Mutating an antibody Fv against a Kocuria ImmA/IrrE family metallo-endopeptidase

The target is an ImmA/IrrE family metallo-endopeptidase from Kocuria, or possibly one domain of it: MFDPLALAGKHGILMQCAPLRASGGCTDGQRVWLDEHLTDLEARCALTHEIVNISRGYDRHQLAAMDDLVRAQTAWLLVPPEAITKHVGSQLDEWHLAQELGVTERMLVDRLHFASAVELQALREAGVLGWVAC

The starting binder is an antibody Fv with heavy and light variable domains: VH: QVQLVQSGAEVKKPGASVKVSCKASGYTFTNYYIHWVRQAPGQGLEWMGYIIPYLGSASYHQNFKDRVTMTRDTSISTAYMELSRLRSDDTAVYYCARNLGPFPYVFAMGIWGQGTTVTVSS VL: DIVMSQSPSSLSASVGDRVTITCKSSQSLYSRKYSNNGLAWYQQKPGKSPKLLIYWASNRASGVPDRFSGSGSGTDFTLTISSLQPEDFATYYCQQQGEYSTFGQGTKLEIK

Co-folded model of the target and the binder:
Amino acid sequence: MFDPLALAGKHGILMQCAPLRASGGCTDGQRVWLDEHLTDLEARCALTHEIVNISRGYDRHQLAAMDDLVRAQTAWLLVPPEAITKHVGSQLDEWHLAQELGVTERMLVDRLHFASAVELQALREAGVLGWVAC
Amino acid sequence: QVQLVQSGAEVKKPGASVKVSCKASGYTFTNYYIHWVRQAPGQGLEWMGYIIPYLGSASYHQNFKDRVTMTRDTSISTAYMELSRLRSDDTAVYYCARNLGPFPYVFAMGIWGQGTTVTVSS
Amino acid sequence: DIVMSQSPSSLSASVGDRVTITCKSSQSLYSRKYSNNGLAWYQQKPGKSPKLLIYWASNRASGVPDRFSGSGSGTDFTLTISSLQPEDFATYYCQQQGEYSTFGQGTKLEIK
């Protein structure tokens, strides 16, 4: 399973909690602040997002949360092939699949949004995603 | 040390098939799409399609969809392209190429194999 | 298919010259998914595999010299080499990234 804490440590990224109001996390290019009220899943997603932002050349003059490349790469890191293939035939709804993957539902939605049409069709045919009941 | 190494040159007769291999090393094979691109002598680059290695699903250019099959073997980190019913105008260098990043299709082809010359002659 | 048209088909230039190569697409290459244009540029020397220069219209790939730059949006794109070096004489291709990818026909850059 992808571990953003281990990745942050490997790259010398310093971490700290703070009372953030506008977002779940932020960075200055060296340090990541996470909102102190995040759930474990939210923290995992927020930390990964800021690590990706740093790795892609953080620019303090741009809002990192508005960069679709950062969102796409974050979703891919959190929901890689080895995680998805464990759920072939599961037919889980999006909420239950997100819980099994250890991500927020918003992160799963991003992962699917940034997938290719060929990938999405193959995932539905493999029964990774089920029908939404009523 | 990210690398794609292709199988050797092939000489084929019209009507035969050719299967070109592309062995990946230095990265997690299942995380990146693999494209196939060919180039006839003195001509430009022609995209043939891609495969999604972890799913085995492929997308083919319309010009090849009836004759091309792209497969992979994840246990040996190898992608394959098979072109059937060969014609003399299939004579070309065939390349495999990996996406620059793990994202699908918007990213460019950052890592290329060395190319495999396929010659189709009677 | 999206048709990619490069201009010129060939050109001659001297070391030190500024060169521009254009690429036009039959449809917009703007991706709403990525809020950017899915356009790449490649360099290819005879007998060699293509080498990625520019991706997402304006981003230089790792190891590509600063003299290479890409610009443009929508349907009109430009590769600029600000000061030609001897190693820059090659054929250049643009490529659109999508469900079905396509390449431009190429631009051959020759030494004058």

Residues are numbered sequentially along each chain, not by an antibody convention. All structures and binding outcomes here are computed predictions, not measurements.

The site is mostly helical, with a short loop at target Ala115 and Ser116. In the starting model, heavy CDR-H1 and CDR-H2 cover target Pro81, Ile84 and much of the stretch from Ser116 to Leu123, while CDR-H3 lies against the helix bearing Ala72, Gln73 and Trp76. The light chain meets target Asp68, Phe114, Ala115 and Ala117. Each variant is built on and compared with the reference, the best design so far, which at first is the starting Fv.

1. Heavy Pro102Leu replaces a CDR-H3 proline that rests against target Trp76. Predicted binding is essentially unchanged, and the reference stays. The backbone of Leu102 hydrogen bonds to Trp76, while heavy Tyr54 and Leu55 lose contact with target Ile84 and Leu123, respectively. These changes may offset one another.

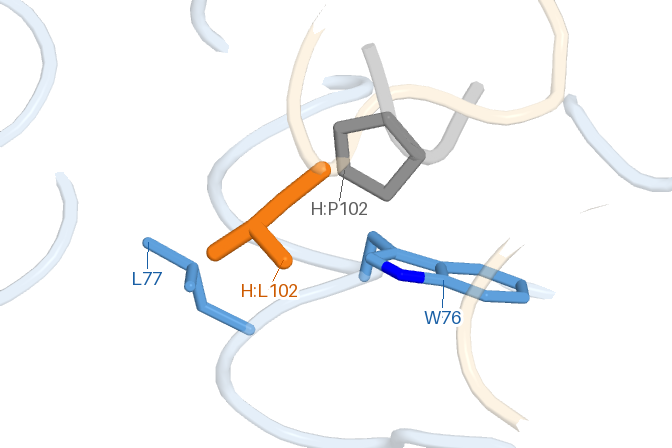
Heavy Pro102Leu, with the old side chain in gray, the new one in orange, and target Trp76 and Leu77 in blue. These views use one predicted model apiece and draw its polar contacts as dashes; the description keeps to bonds found in a majority of the models.

2. Heavy Tyr33Thr alters a CDR-H1 tyrosine that lies against target Ser116 and hydrogen bonds to both Ser116 and Glu119. The result is a large predicted loss, so tyrosine is kept. The variant cannot be placed reliably on the target. Threonine also has a hydroxyl, but probably holds it too near the backbone to reach the same partners.

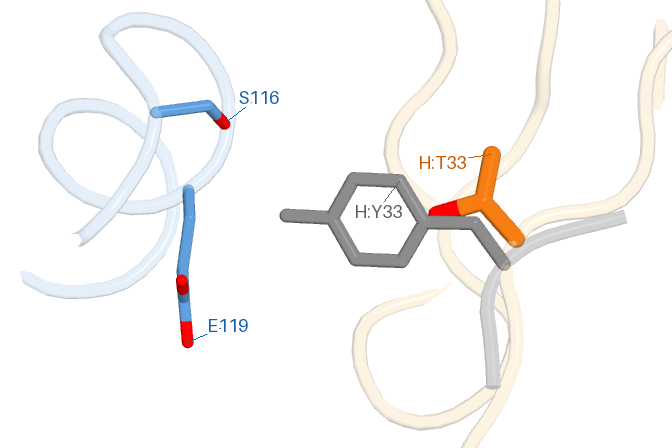
Heavy Tyr33Thr beside target Ser116 and Glu119.

3. Light Lys33Ser changes a CDR-L1 lysine that packs against target Phe114 and hydrogen bonds to the backbone of Ala115. This variant is predicted to bind far more weakly and is set aside. Its contacts are uncertain, but serine plausibly lacks the length to run along an aromatic ring and deliver a hydrogen bond donor beyond it.

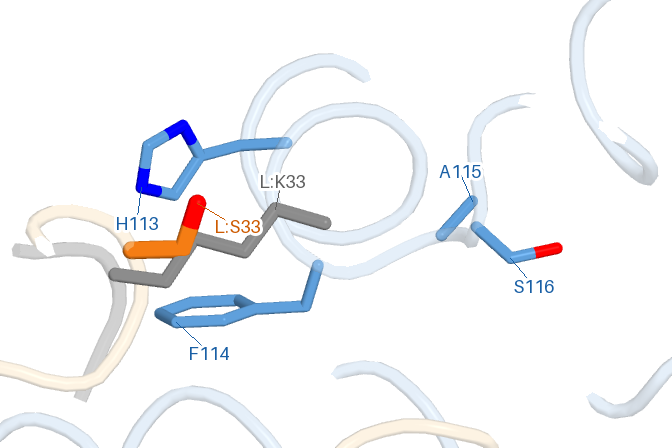
Light Lys33Ser with target His113, Phe114, Ala115 and Ser116.

4. Light Lys33Val puts a branched hydrophobic residue in place of the same lysine, next to target Phe114 and Ala115. Predicted binding is sharply reduced, and lysine remains. No dependable binding geometry emerges. Valine could in principle pack against phenylalanine, but its short side chain has no donor, which may explain the loss.

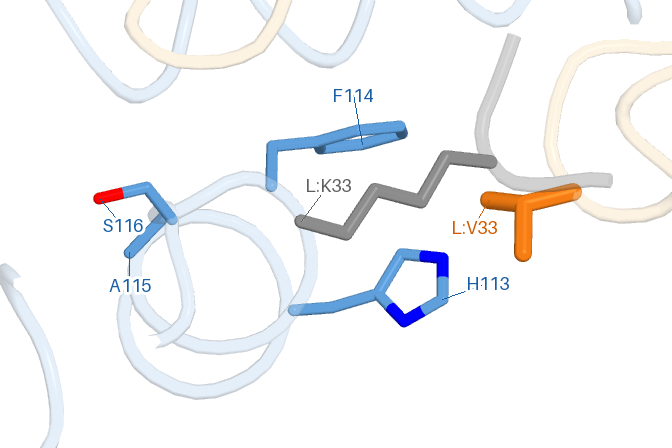
Light Lys33Val, laid onto the reference pose, near target His113 through Ser116.

5. Light Glu99Arg reverses the charge of a CDR-L3 glutamate that touches target Ala117 and hydrogen bonds to its backbone. The modelled interaction gets much weaker, and the mutation is dropped. The arginine's placement is unresolved. A carboxylate can accept a hydrogen bond from a backbone NH, a role that arginine, a bulky donor, is unlikely to fill.

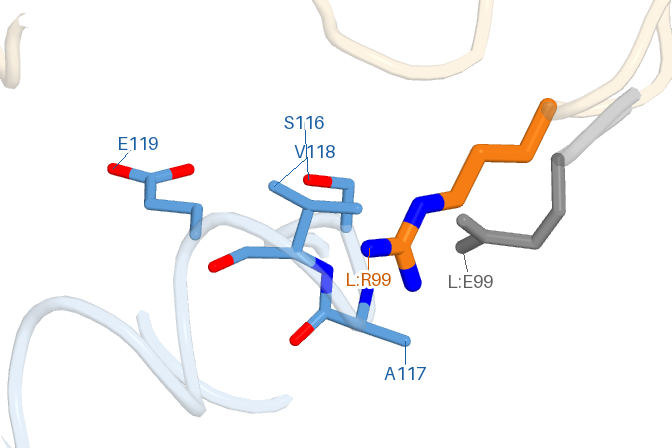
Light Glu99Arg, laid onto the reference pose, near target Ser116 through Glu119.

6. Heavy Ser59Met + light Glu99Leu introduces two hydrophobic side chains. The CDR-H2 serine only grazes target Val118, and the glutamate bonds to the backbone of target Ala117. The pair is expected to reduce affinity greatly, and neither mutation is kept. The model offers no trustworthy contacts. Removing the glutamate's hydrogen bond is a plausible cause, but the effects of the two mutations cannot be separated.

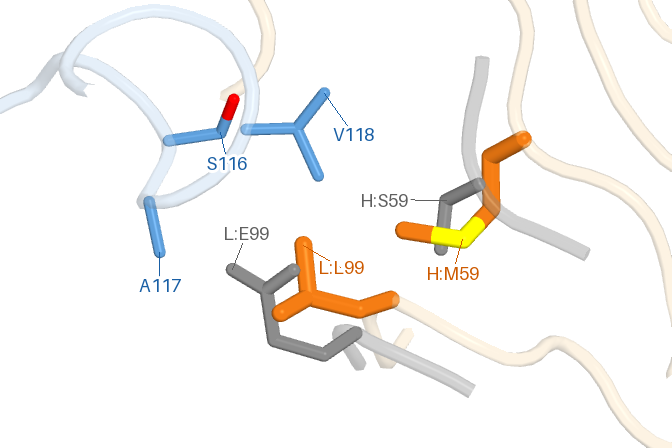
Heavy Ser59Met + light Glu99Leu around target Ser116, Ala117 and Val118.

7. Heavy Asn31Val replaces a CDR-H1 asparagine that sits against target Pro81. There is a predicted loss, so the reference holds. The complex is too uncertain to show why. Valine, short and branched close to the backbone, may fit this spot poorly while offering no polar group.

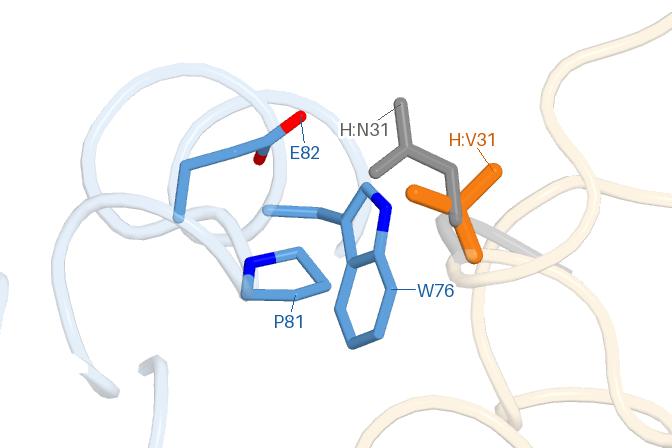
Heavy Asn31Val with target Trp76, Pro81 and Glu82.

8. Light Tyr34His swaps a CDR-L1 ring that packs against target Phe114 for a smaller, more polar one. Predicted binding stays about level, and the mutation is not carried forward. His34 only brushes target Ala65, Asp68 and Phe114, while heavy Tyr105 gains contact with target Asp68, Ala72 and Phe114. CDR-H3 may be making up for the lost packing, or that packing may contribute little.

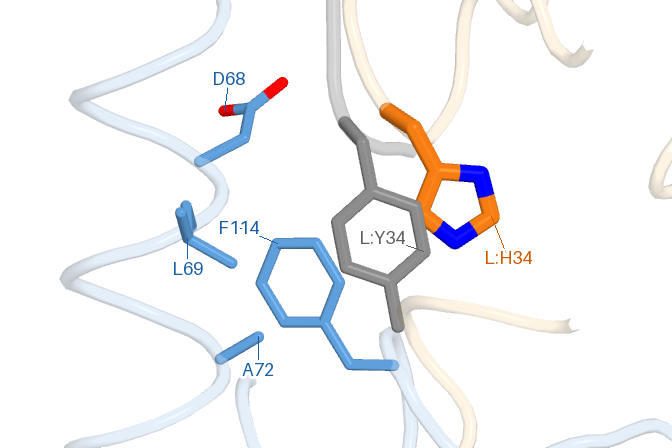
Light Tyr34His among target Asp68, Leu69, Ala72 and Phe114.

9. Heavy Tyr33Leu puts an aliphatic side chain where tyrosine hydrogen bonds to target Ser116 and Glu119. Predicted binding is greatly reduced, and tyrosine stays. The variant has no reliable pose to inspect. Together with the threonine result, this suggests that neither a hydroxyl nor hydrophobic bulk suffices alone, and that the position suits a long, rigid ring with a polar tip.

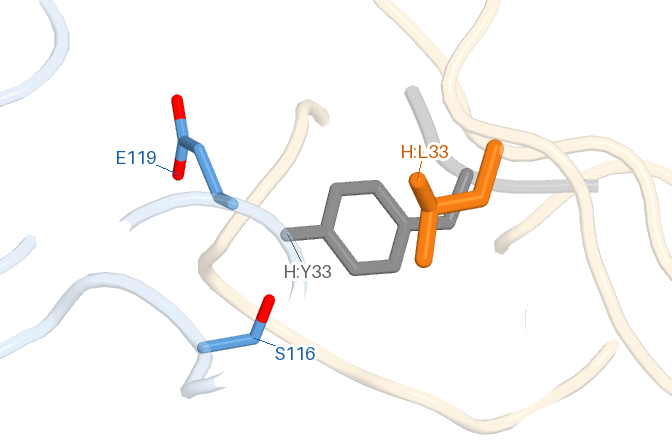
Heavy Tyr33Leu beside target Ser116 and Glu119.

10. Light Glu99Ser substitutes a small polar residue for the glutamate that bonds to the target Ala117 backbone. A large predicted loss follows, and glutamate is retained. The new contacts cannot be read with confidence. Serine can accept a hydrogen bond, so polarity alone seems insufficient: the position probably needs glutamate's reach, its charge, or both.

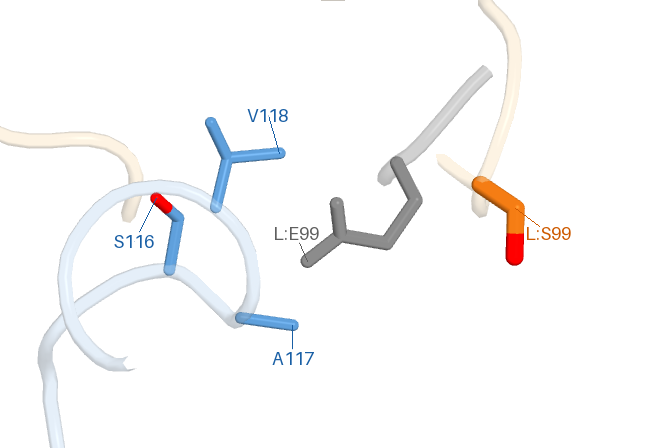
Light Glu99Ser with target Ser116, Ala117 and Val118.

11. Heavy Tyr50Val + light Tyr34Glu replaces two rings, the first skimming target Ser116 and Val118 and the second lying against target Phe114. The modelled interaction is about as strong as before, and the reference stands. Neither new residue makes a lasting target contact. Heavy Ser59 gains packing against target Val118, and light Glu99 adds hydrogen bonds to target Ser116 and the Val118 backbone. Meanwhile, heavy Tyr33 loses its packing with target Ser116 and its bond to Glu119, and heavy Leu55 also leaves Glu119. Both replaced tyrosines appear dispensable here, perhaps because neighbouring contacts adjust.

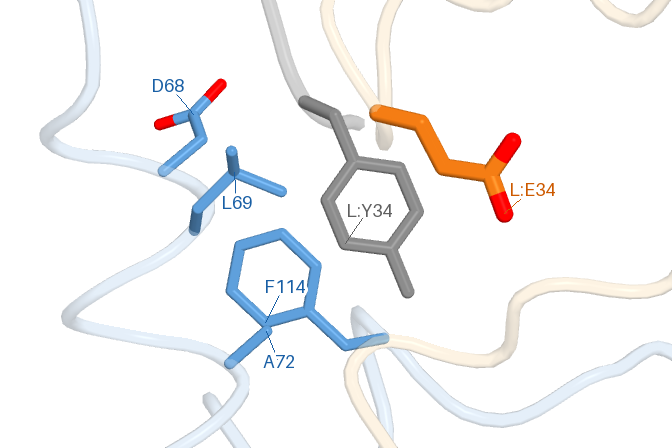
Light Tyr34Glu with target Asp68, Leu69, Ala72 and Phe114.

12. Heavy Asn31Tyr places a large aromatic residue where asparagine touches target Pro81. Predicted binding is improved, and this variant becomes the reference. Tyr31 keeps the Pro81 contact and also packs against and hydrogen bonds to target Glu82. Elsewhere, heavy Tyr105 gains contact with target Ala72, and heavy Tyr33 loses its bond to target Glu119. The likely advantage over asparagine and valine is a broad ring for the proline, combined with a donor that reaches the glutamate.

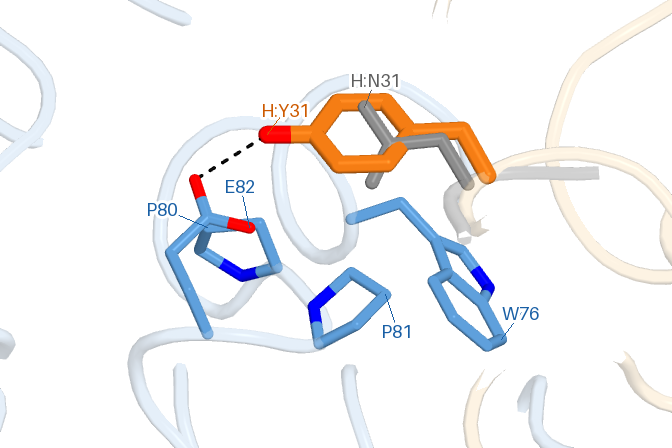
Heavy Asn31Tyr with target Trp76, Pro80, Pro81 and Glu82.

13. Heavy Ser57Ala removes the hydroxyl from a CDR-H2 residue in glancing contact with target Val118 and Ala122. The mutation is expected to enhance affinity and joins heavy Tyr31 in the reference. Alanine touches the same residues just as lightly. Heavy Tyr33 regains its bond to target Glu119, while light Trp56 loses contact with target Leu69. A methyl group may suit these nonpolar neighbours better, but the contacts do not clearly explain the gain.

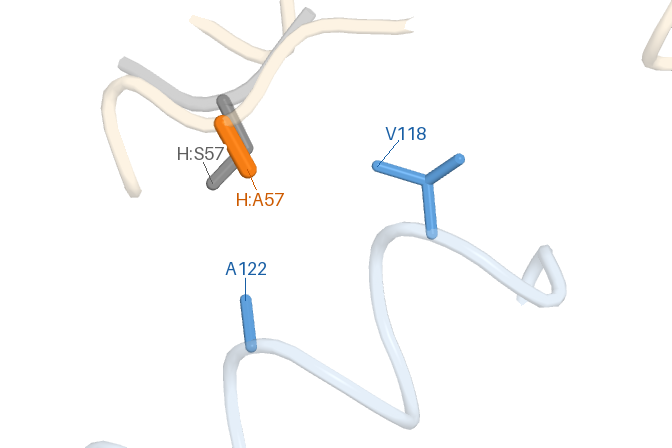
Heavy Ser57Ala next to target Val118 and Ala122.

14. Light Lys33Gln neutralizes a lysine that, in the current reference, packs against target His113 and Phe114 and bonds to the backbones of His113 and Ala115. Predicted binding is about the same, so lysine stays. Glutamine bonds to both backbones and keeps the Phe114 packing, and its own backbone bonds to His113. Light Trp56 also returns to target Leu69. Set beside serine and valine, this implies that length and a hydrogen bond donor matter more than positive charge.

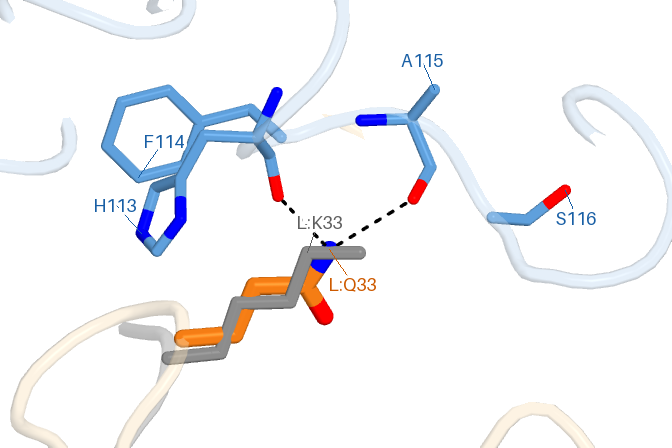
Light Lys33Gln with target His113, Phe114, Ala115 and Ser116.

15. Heavy Val106Phe + light Tyr55Trp enlarges a CDR-H3 residue and a framework residue, neither of which consistently touches the target. The variant is predicted to bind more tightly, and both mutations enter the reference. Phe106 packs against target Leu69, Trp55 makes no stable target contact, and light Ser35 loses its bond to target Asp68. Covering the leucine with a ring is a plausible benefit, but Trp55 could act indirectly, and neither mutation is tested alone.

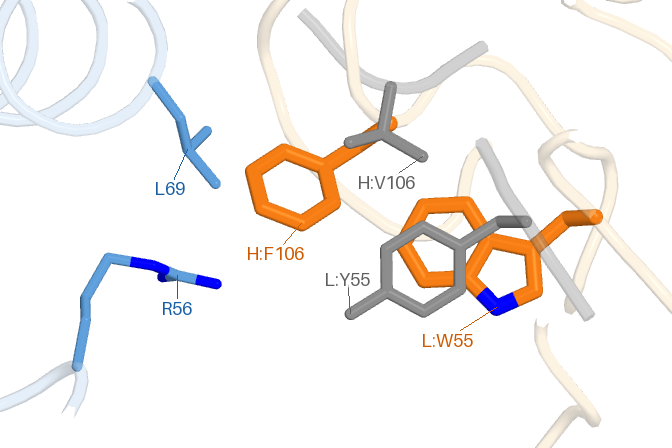
Heavy Val106Phe + light Tyr55Trp with target Arg56 and Leu69.

16. Heavy Phe106Tyr adds a hydroxyl to the ring that rests on target Leu69. There is no clear predicted gain or loss, and phenylalanine is kept. Tyr106 hydrogen bonds to target Arg56 instead of packing against Leu69, apparently exchanging a hydrophobic contact for a polar one of similar worth.

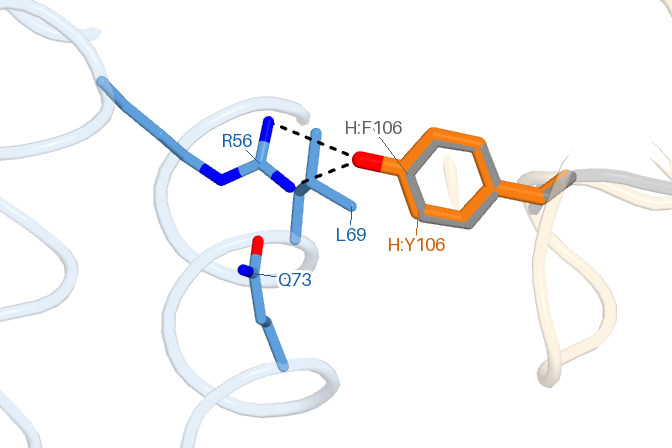
Heavy Phe106Tyr near target Arg56, Leu69 and Gln73.

17. Heavy Tyr31Lys + heavy Phe106Trp changes two aromatic residues. The tyrosine now contacts target Trp76, Pro81 and Glu82, with a hydrogen bond to Glu82, and the phenylalanine covers target Leu69. The modelled interaction gets weaker, so the reference is retained. Lys31 touches only Pro81, without pairing with Glu82 despite their opposite charges, and Trp106 finds no steady partner. Light Ser35 and Trp56 recover their contacts with target Asp68 and Leu69, respectively, which seems not to compensate. Either mutation, or both, could be responsible.

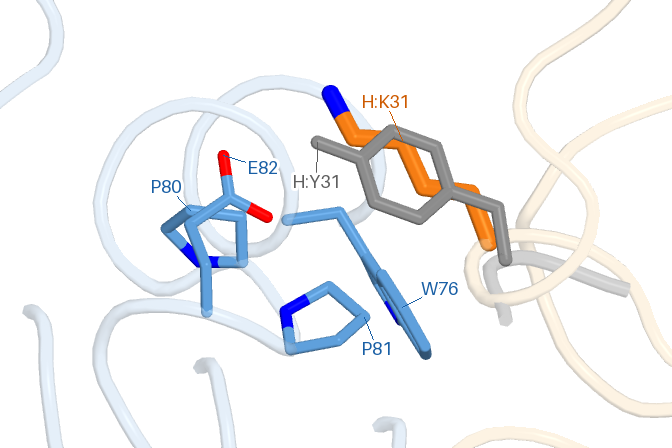
Heavy Tyr31Lys with target Trp76, Pro80, Pro81 and Glu82.

The best design overall is variant 15, which carries heavy Asn31Tyr + heavy Ser57Ala + heavy Val106Phe + light Tyr55Trp. It is predicted to bind far more tightly than the starting Fv, although its interface is modelled with only moderate confidence.

Its sequence is: VH: QVQLVQSGAEVKKPGASVKVSCKASGYTFTYYYIHWVRQAPGQGLEWMGYIIPYLGAASYHQNFKDRVTMTRDTSISTAYMELSRLRSDDTAVYYCARNLGPFPYFFAMGIWGQGTTVTVSS VL: DIVMSQSPSSLSASVGDRVTITCKSSQSLYSRKYSNNGLAWYQQKPGKSPKLLIWWASNRASGVPDRFSGSGSGTDFTLTISSLQPEDFATYYCQQQGEYSTFGQGTKLEIK

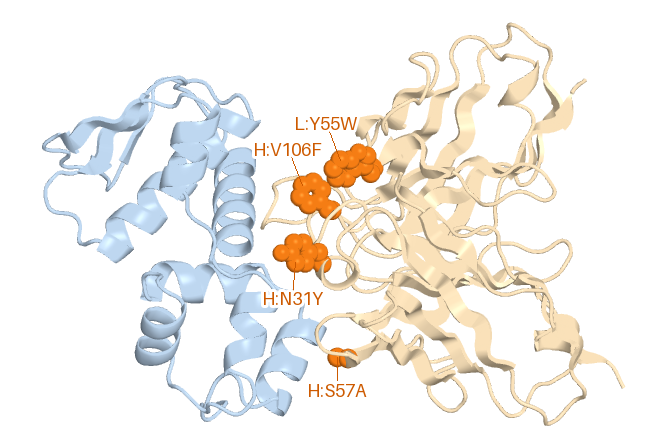
The whole final complex, with the target in pale blue, the binder in pale orange, and the side chains that differ from the start as orange spheres.

Against this target, the predictions favor preserving three side chains that reach the segment from target His113 to Glu119. These are a tyrosine at heavy 33 for target Ser116 and Glu119, a glutamate at light 99 for the target Ala117 backbone, and a long donor such as lysine or glutamine at light 33 for target Phe114 and the backbone around it.

Around that core, they favor tyrosine at heavy 31, spanning target Pro81 and Glu82, and alanine over serine at heavy 57. Phenylalanine and tyrosine serve about equally at heavy 106, facing target Leu69 or Arg56, though both are seen only alongside light Trp55. Heavy Ile52, Tyr54, Leu55 and Phe103 supply broad packing in the model but are never varied. Heavy 50, heavy 102 and light 34 tolerate the replacements tried, without predicted benefit.

The predictions weigh most heavily against short or purely aliphatic side chains at the three core positions, and against reversing the charge at light 99. They also disfavor valine at heavy 31, and lysine there combined with tryptophan at heavy 106.